# An antibody interface on an acyl carrier protein

The target is an acyl carrier protein from Rhodoblastus, a member of the family that ferries growing acyl chains between enzymes.

Target sequence: MTSVPNDQQAMIDEILDVIATEGMIPRDKLQDEATIESLGLKSIDLVMILTAIEEKFDVYIPMDGSFQEAKDLKGLVEAISDHILKEKTAK

The binder is an antibody Fv, with each chain numbered sequentially.

Starting design: VH: QVQLVQSGGGLVQPGGSLRVSCAASGFRFDISSLDWVRQAPGKGFEWVGRSGFTFEGVTTEYAASVRGRFTISRHTSEDLLYLELNTVKTEDTAVYFCARDLQFIRRGRIENVGLDIWGQGTMVTVSS VL: DIQMTQSPSSVSASVGDRVIITCRASQGISNYLAWYQQKPGRAPRLLIYDASSLQSGVPSRFSGRGSGTEFTLTINSLQPEDFATYYCQQAYSSRFTFGGGTKVEIK

Structure prediction before any mutation:
């Protein structure tokens, strides 16, 4: 059940794929209500996810508190998505 | 709330020892790089050293002026950073700050681009 | 170590003035330069990183420019809270070094 617009949803899907791959999490467990803790994501997993995002989207990723303060999957995905959009429109 | 709260310091005689402590809160300590920077009275800043997070693990680096005399250690489970000053000299008199590196992931590496969170500073006076 | 030289050492200015502070590195440091503000008795505050990127919460009247060996911090329309000492710092080397500081004083 995906909503339009296509470009934003495609980016979110790519981000979720990175999280699943780097976090070793089945894609179907990546639900909006999941917490970072319930997914078993440790601090190092978040760093590895951000590293993969930097490579995939060709954007430099800060390691400040905005990404690391996310408590649930929705918050993490939104922070990453917003950062990527900000970086791409600034170019 | 992201912060660094310092304690310790005070008066010490040349050749003596003391410890300055830095307690972190509000951020993920285990993946952070943390630095000690000092400011002599009326002067600018001198970087002292770093407990640095890298993909290869936590490493420690020191300025030449303190190498072999000062020790930086981190106690990750308690979110504590220490600076132990040993064999102190009068020129070690300064306010000592702990500070967090602003880190970026760039080209698969962690780059430290500045110091974005600072402790309040701890005065260390070395006087005979 | 990379030596950082600031100029001027002090400047007297009035509220509303445009203030420019210069920092020079002893070798090329690309854009790896940060600017800090320090008020007496306080810890420094990061203003700018990567030569020109504004830290969150820093007013837009602050801007940075430069690359290589020459860098500037500009304060457009100085405010009363901007009277402080400003420092540059290179982050090109893991061994951070700082400029000598520029004190901005009320005229």
């Amino acid at each position: 059940m995906t909503s339009v617009p296509n470009d934003q949803q495609a980016m979110i899907d790519e981000i979720l794929d990175v999280i699943a791959t780097e976090g070793m999490i089945p894609r179907d467990k990546l639900q909006d209500e999941a917490t970072i803790e319930s997914l078993g994501l440790k601090s190092i997993d978040l760093v590895m996810i951000l590293t993969a995002i930097e490579e995939k989207f060709d954007v430099y990723i800060p390691m400040d508190g905005s990404f690391q303060e996310a408590k649930d999957l929705k918050g993490l995905v939104e922070a990453i998505s917003d950062h990527i959009l900000k970086e791409k429109t600034a170019k | 709330q992201v912060q660094l709260v310092q304690s310790g310091g005070g008066l010490v005689q040349p050749g003596g020892s003391l410890r300055v402590s830095c307690a972190a809160s509000g951020f993920r300590f285990d993946i952070s790089s943390l630095d000690w920077v000092r400011q002599a009275p009326g002067k600018g800043f001198e970087w002292v050293g770093r407990s640095g997070f890298t993909f290869e693990g936590v490493t420690t680096e020191y300025a030449a002026s303190v190498r072999g005399r000062f020790t930086i250690s981190r106690h990750t489970s308690e979110d504590l950073l220490y600076l132990e000053l040993n064999t102190v000299k009068t020129e070690d008199t300064a306010v000592y700050f702990c500070a967090r590196d602003l880190q970026f992931i760039r080209r698969g590496r962690i780059e430290n681009v500045g110091l974005d969170i600072w402790g309040q500073g701890t005065m260390v006076t070395v006087s005979s | 170590d990379i030596q950082m030289t600031q100029s001027p050492s002090s400047v007297s200015a009035s509220v509303g003035d445009r203030v420019i502070i210069t920092c020079r590195a002893s070798q090329g440091i690309s854009n790896y330069l940060a600017w800090y503000q320090q008020k007496p008795g306080r810890a420094p505050r990061l203003l700018i990183y990567d030569a020109s990127s504004l830290q969150s919460g820093v007013p837009s009247r602050f801007s940075g420019r430069g690359s290589g060996t020459e860098f500037t911090l500009t304060i457009n329309s100085l405010q009363p809270e901007d009277f402080a000492t400003y420092y540059c710092q290179q982050a090109y080397s893991s061994r951070f070094t700082f400029g000598g500081g520029t004190k901005v004083e009320i005229k």

The site spans the target's helical residues Ser43, Ile44, Leu46, Val47, Met48, Leu50, Thr51, Glu54 and Gln68, plus a loop from Tyr60 to Asp64. Each substitution is made on the working design, the best so far, and compared with it. All structures and binding effects here are computed, not observed.

## CDR-H1 and CDR-H2 along the Ser43 helix

What does heavy D30G do? Asp30 hydrogen-bonds to the target's Ser43. Predicted affinity is lower after the change. Glycine keeps no steady target contact, and losing the bond is the likely cost.

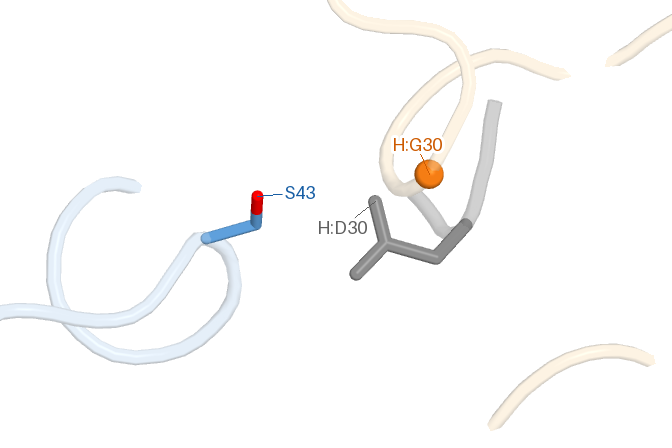
Heavy D30G near target Ser43, with the old side chain gray, the new one orange and target residues blue. Each close-up shows one of several predicted models, with close polar atoms joined by dashes; the text goes by what most predictions agree on, which may be fewer bonds.

How does heavy F53Q fare? Phe53 rests against the target's Ile44. The modelled interface deteriorates. Glutamine only grazes Val47, and although heavy Arg100 reaches target Asp64, heavy Arg28 and Phe104 lose some packing. A flexible amide probably covers this nonpolar surface less well than a ring.

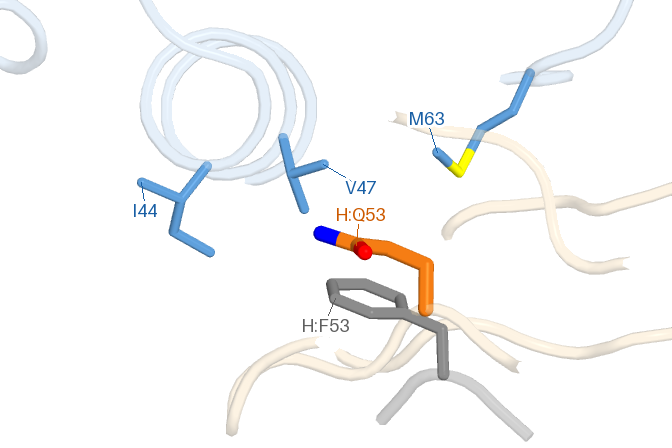
Heavy F53Q with target Ile44, Val47 and Met63.

What happens with heavy I31F? Ile31 sits against the target's Ser43, Val47 and Met63. The design is a poorer predicted binder. Phenylalanine keeps those partners and adds Leu46 and Gln68, but heavy Arg28 loses target Leu46, and heavy Phe104 loses Tyr60 and Ile61. The ring may gain its contacts by unsettling its neighbours.

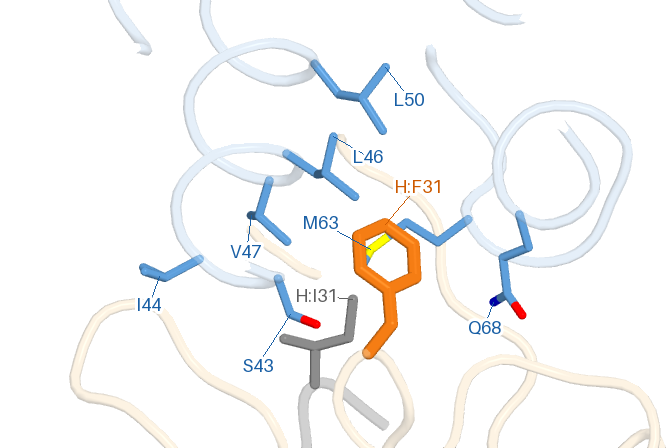
Heavy I31F with target Ser43, Leu46, Val47, Met63 and Gln68.

And heavy I31E? This puts a carboxylate where isoleucine meets Ser43, Val47 and Met63. Predicted affinity is far lower, and no reliable bound arrangement emerges. Burying a charge against valine and methionine is probably costly.

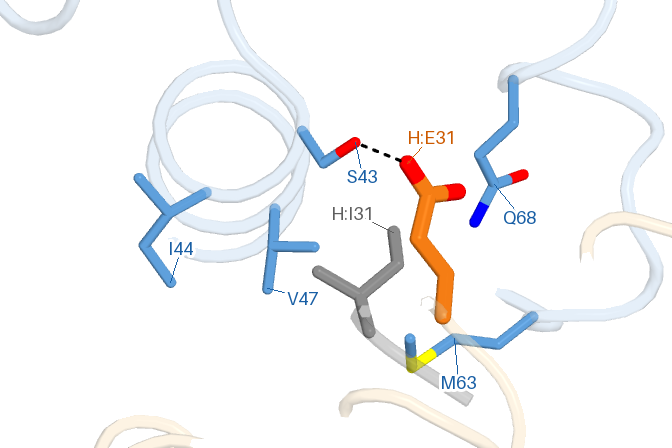
Heavy I31E with target Ser43, Val47 and Met63.

What about heavy G26Y? Gly26 only brushes the target's Glu69. Predicted affinity is essentially unchanged, so glycine stays. Tyrosine makes the same glancing contact, suggesting that this position is too peripheral to matter much.

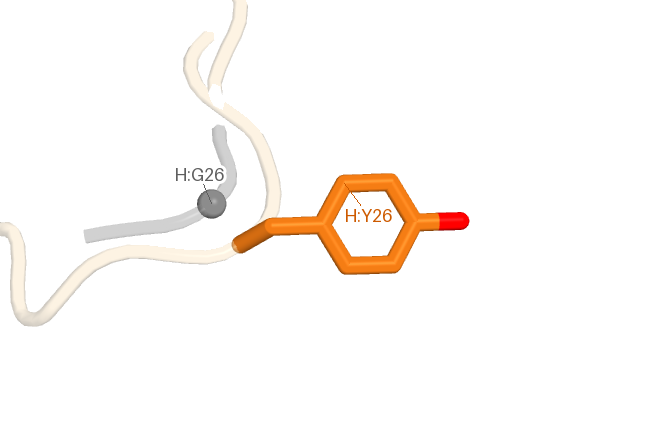
Heavy G26Y, with no target residue near enough to draw.

How does heavy I31L compare? Leucine is an isomer of the isoleucine that touches Ser43, Val47 and Met63. The modelled interface deteriorates. Leucine reaches Ser43 and Gln68 but misses Val47 and Met63, while heavy Arg28 and Phe104 again lose packing. With a ring, an acid and an isomer all falling short, isoleucine's particular shape seems to matter as well as its nonpolar character.

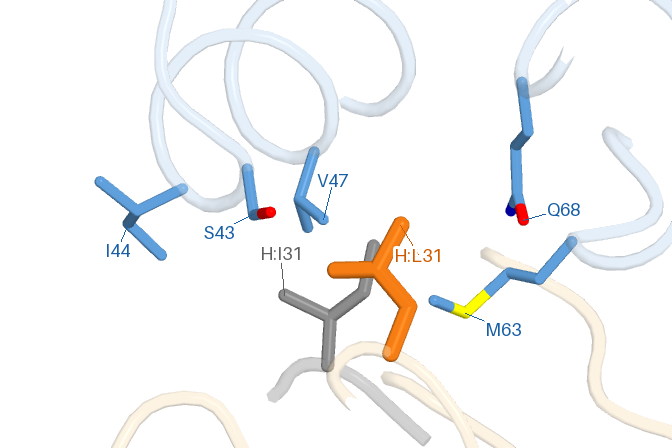
Heavy I31L with target Ser43, Val47, Met63 and Gln68.

## CDR-H3 between helix and loop

What does heavy G108A change? Gly108 makes only faint contact with the target's Glu54. The design is an equivalent predicted binder and is not kept. Alanine skims Thr51 and Glu54, so a methyl group apparently fits without contributing much.

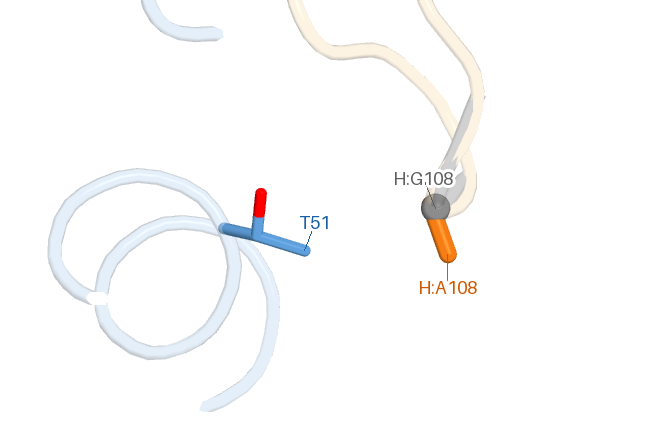
Heavy G108A beside target Thr51.

What follows from heavy I105M? Ile105 nestles among the target's Leu50, Thr51, Glu54 and Met63, and its backbone hydrogen-bonds to that of Ile61. Predicted affinity is much lower, and the complex cannot be modelled with confidence. Methionine is also nonpolar, but its flexible, unbranched chain may fill the space poorly.

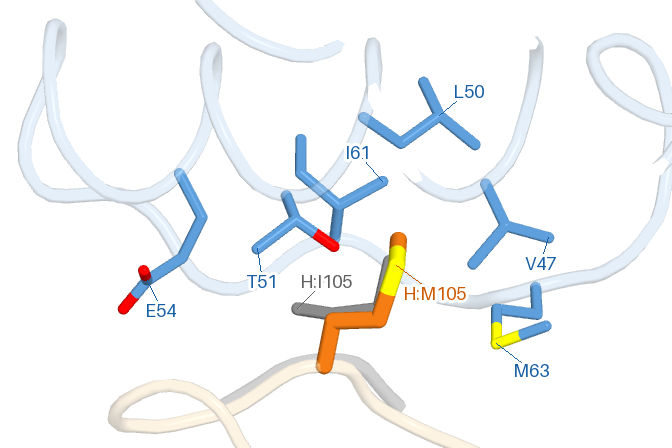
Heavy I105M with target Leu50, Thr51, Glu54, Ile61 and Met63.

What is the effect of heavy G108Y? A large ring replaces the glycine that skirts Glu54. The result is a poorer predicted binder. Tyrosine packs against the target's Glu55 and hydrogen-bonds to it, so the contacts do not explain the decline. Perhaps the loop accommodates a methyl group more easily than a ring.

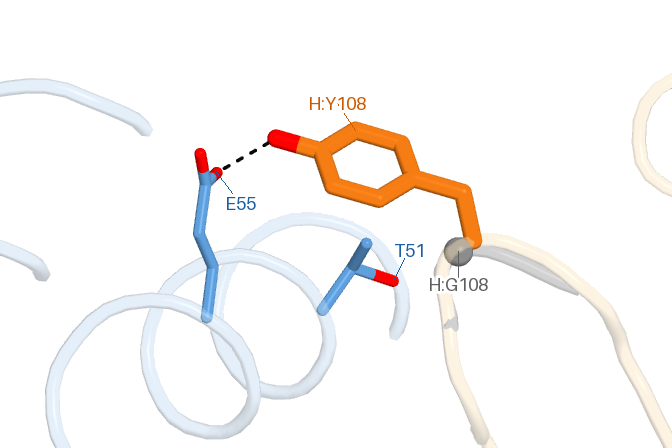
Heavy G108Y with target Thr51 and Glu55.

How does heavy N-for-I exchange I105N turn out? The isoleucine lying against Leu50, Thr51, Glu54 and Met63 becomes an amide of similar size. The modelled interface deteriorates sharply, leaving the antibody's placement uncertain. Asparagine would likely give up water without finding enough polar partners in return.

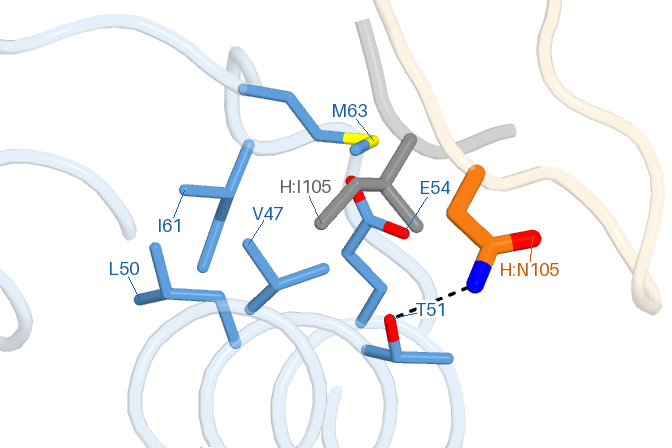
Heavy I105N with target Leu50, Thr51, Glu54 and Met63.

And heavy I105S? A small hydroxyl-bearing residue takes isoleucine's place among the same target side chains. This is a far poorer predicted binder, with no dependable model of the complex. Serine could in principle keep the backbone bond to Ile61, so lost side-chain packing is the likelier cause.

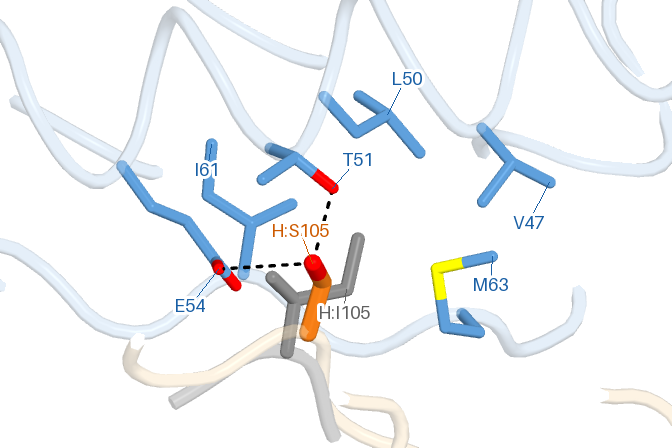
Heavy I105S with target Leu50, Thr51, Ile61 and Met63.

## CDR-H2 and CDR-H1 around Ile44

What does heavy F55P do? Phe55 lies against the target's Val47 and Met48. Predicted affinity is higher, and this becomes the working design. Proline barely reaches Ile44, but the backbone of heavy Gly108 gains a hydrogen bond to target Glu54. Removing the ring or stiffening CDR-H2 may let the antibody settle differently; the local contacts alone do not account for the gain.

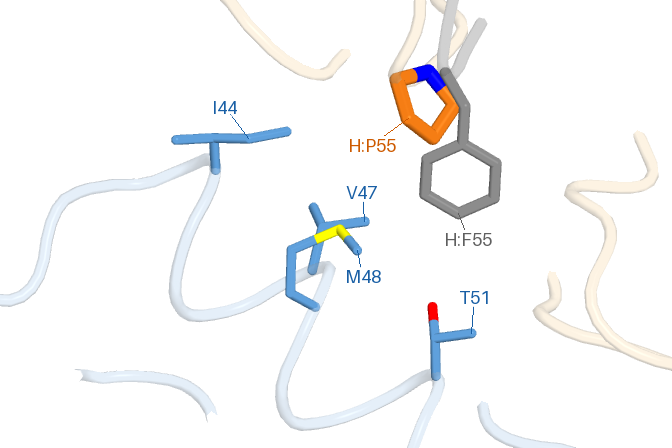
Heavy F55P with target Ile44, Val47 and Met48.

What about heavy D30N, now alongside Pro55? Asp30 hydrogen-bonds to Ser43, and asparagine offers a similar shape without the charge. The design is a poorer predicted binder. The bond survives, so its mere presence is not enough. Together with the glycine result, this suggests that a charged carboxylate is the better partner for the serine.

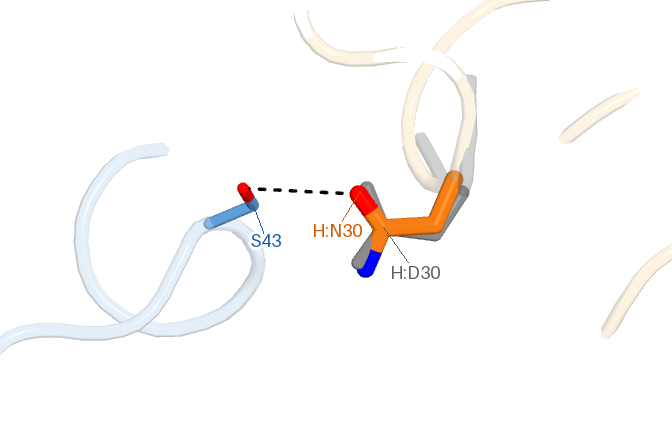
Heavy D30N beside target Ser43.

## CDR-H3 along the Tyr60 loop

How does heavy I105H fare? Ile105 still contacts Leu50, Thr51, Glu54 and Met63 and pairs its backbone with Ile61. Predicted affinity is far lower, with no trustworthy binding geometry. A flat, polar ring joins methionine, asparagine and serine as a poor stand-in, implying that the spot favors a compact, branched hydrocarbon.

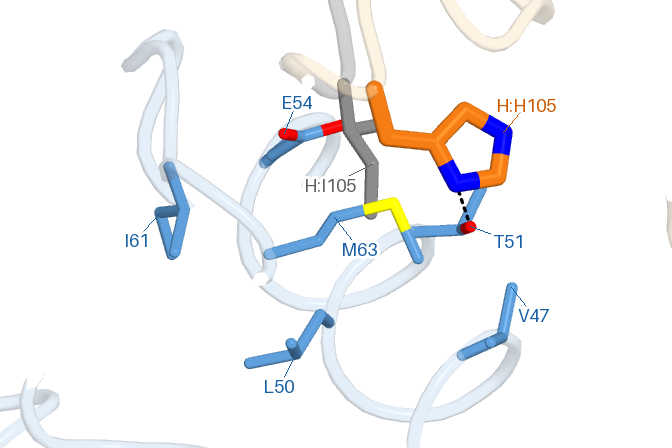
Heavy I105H with target Leu50, Thr51, Glu54, Ile61 and Met63.

What happens with heavy F104W? In the working design, Phe104 lies over the target's Ile61 and Pro62. The modelled interface improves, and the substitution is carried forward. Tryptophan keeps both contacts and also reaches Tyr60, which phenylalanine touched in the starting design. Its broader ring probably covers this stretch of loop more fully.

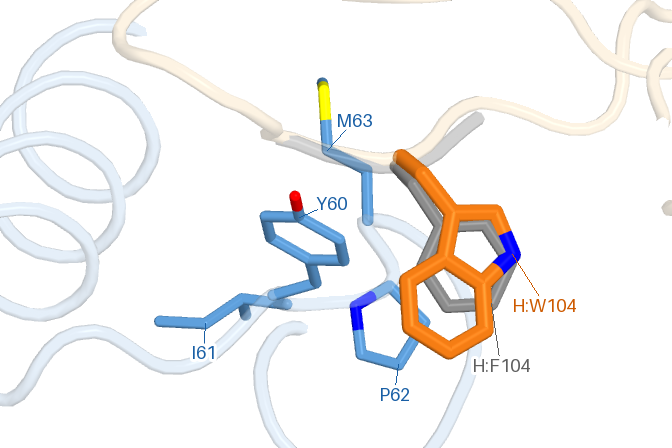
Heavy F104W with target Tyr60, Ile61 and Pro62.

## CDR-H2 over Ile44 and Val47

What does heavy F53L do? Phe53 now packs against both Ile44 and Val47 of the target. The modelled interface deteriorates markedly. Leucine keeps only Val47. Heavy Asp30 gains a backbone bond to Ser43, but heavy Arg28 loses its bond to that serine, and heavy Ile31 trades Val47 for Leu46 and Gln68. Both leucine and glutamine give up Ile44, suggesting that the aromatic ring covers it and helps keep neighbouring loops in place.

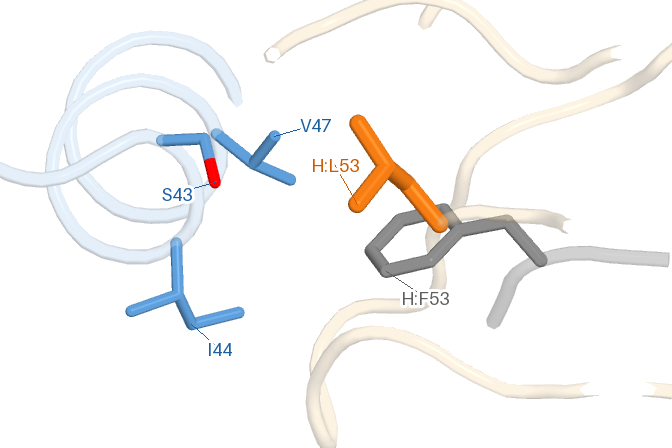
Heavy F53L with target Ser43, Ile44 and Val47.

## The whole interface

The best design is heavy F55P+F104W, with the light chain unchanged. It is a far better predicted binder than the starting design, and its interface is modelled with confidence.

Final design: VH: QVQLVQSGGGLVQPGGSLRVSCAASGFRFDISSLDWVRQAPGKGFEWVGRSGFTPEGVTTEYAASVRGRFTISRHTSEDLLYLELNTVKTEDTAVYFCARDLQWIRRGRIENVGLDIWGQGTMVTVSS VL: DIQMTQSPSSVSASVGDRVIITCRASQGISNYLAWYQQKPGRAPRLLIYDASSLQSGVPSRFSGRGSGTEFTLTINSLQPEDFATYYCQQAYSSRFTFGGGTKVEIK

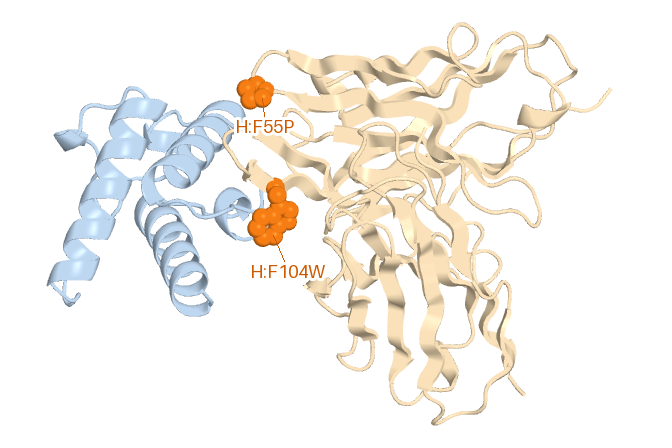
The final complex, with the target pale blue, the binder pale orange and the substituted side chains as orange spheres.

The predictions favor a nonpolar core supplied by the heavy chain. Isoleucine is preferred at heavy 105, against target Leu50, Thr51 and Met63, and at heavy 31, against Val47 and Met63. Aromatic rings flank this core: heavy Phe53 over Ile44 and Val47, and heavy Trp104 along Tyr60 to Pro62. At heavy 55, proline is favored over phenylalanine.

Hydrogen bonds complete the modelled interface. Heavy Asp30, preferably with its charge intact, joins heavy Arg28 at target Ser43. The backbones of heavy Gln103 and Ile105 pair with target Met63 and Ile61, while those of heavy Arg107 and Gly108 engage Glu54.

The predictions argue against polar or differently shaped side chains at heavy 31 and 105, against giving up the ring at heavy 53, and against a bulky residue at heavy 108. Extra contacts alone are a poor guide, since larger side chains at heavy 31 and 108 touch more of the target yet have lower predicted affinity.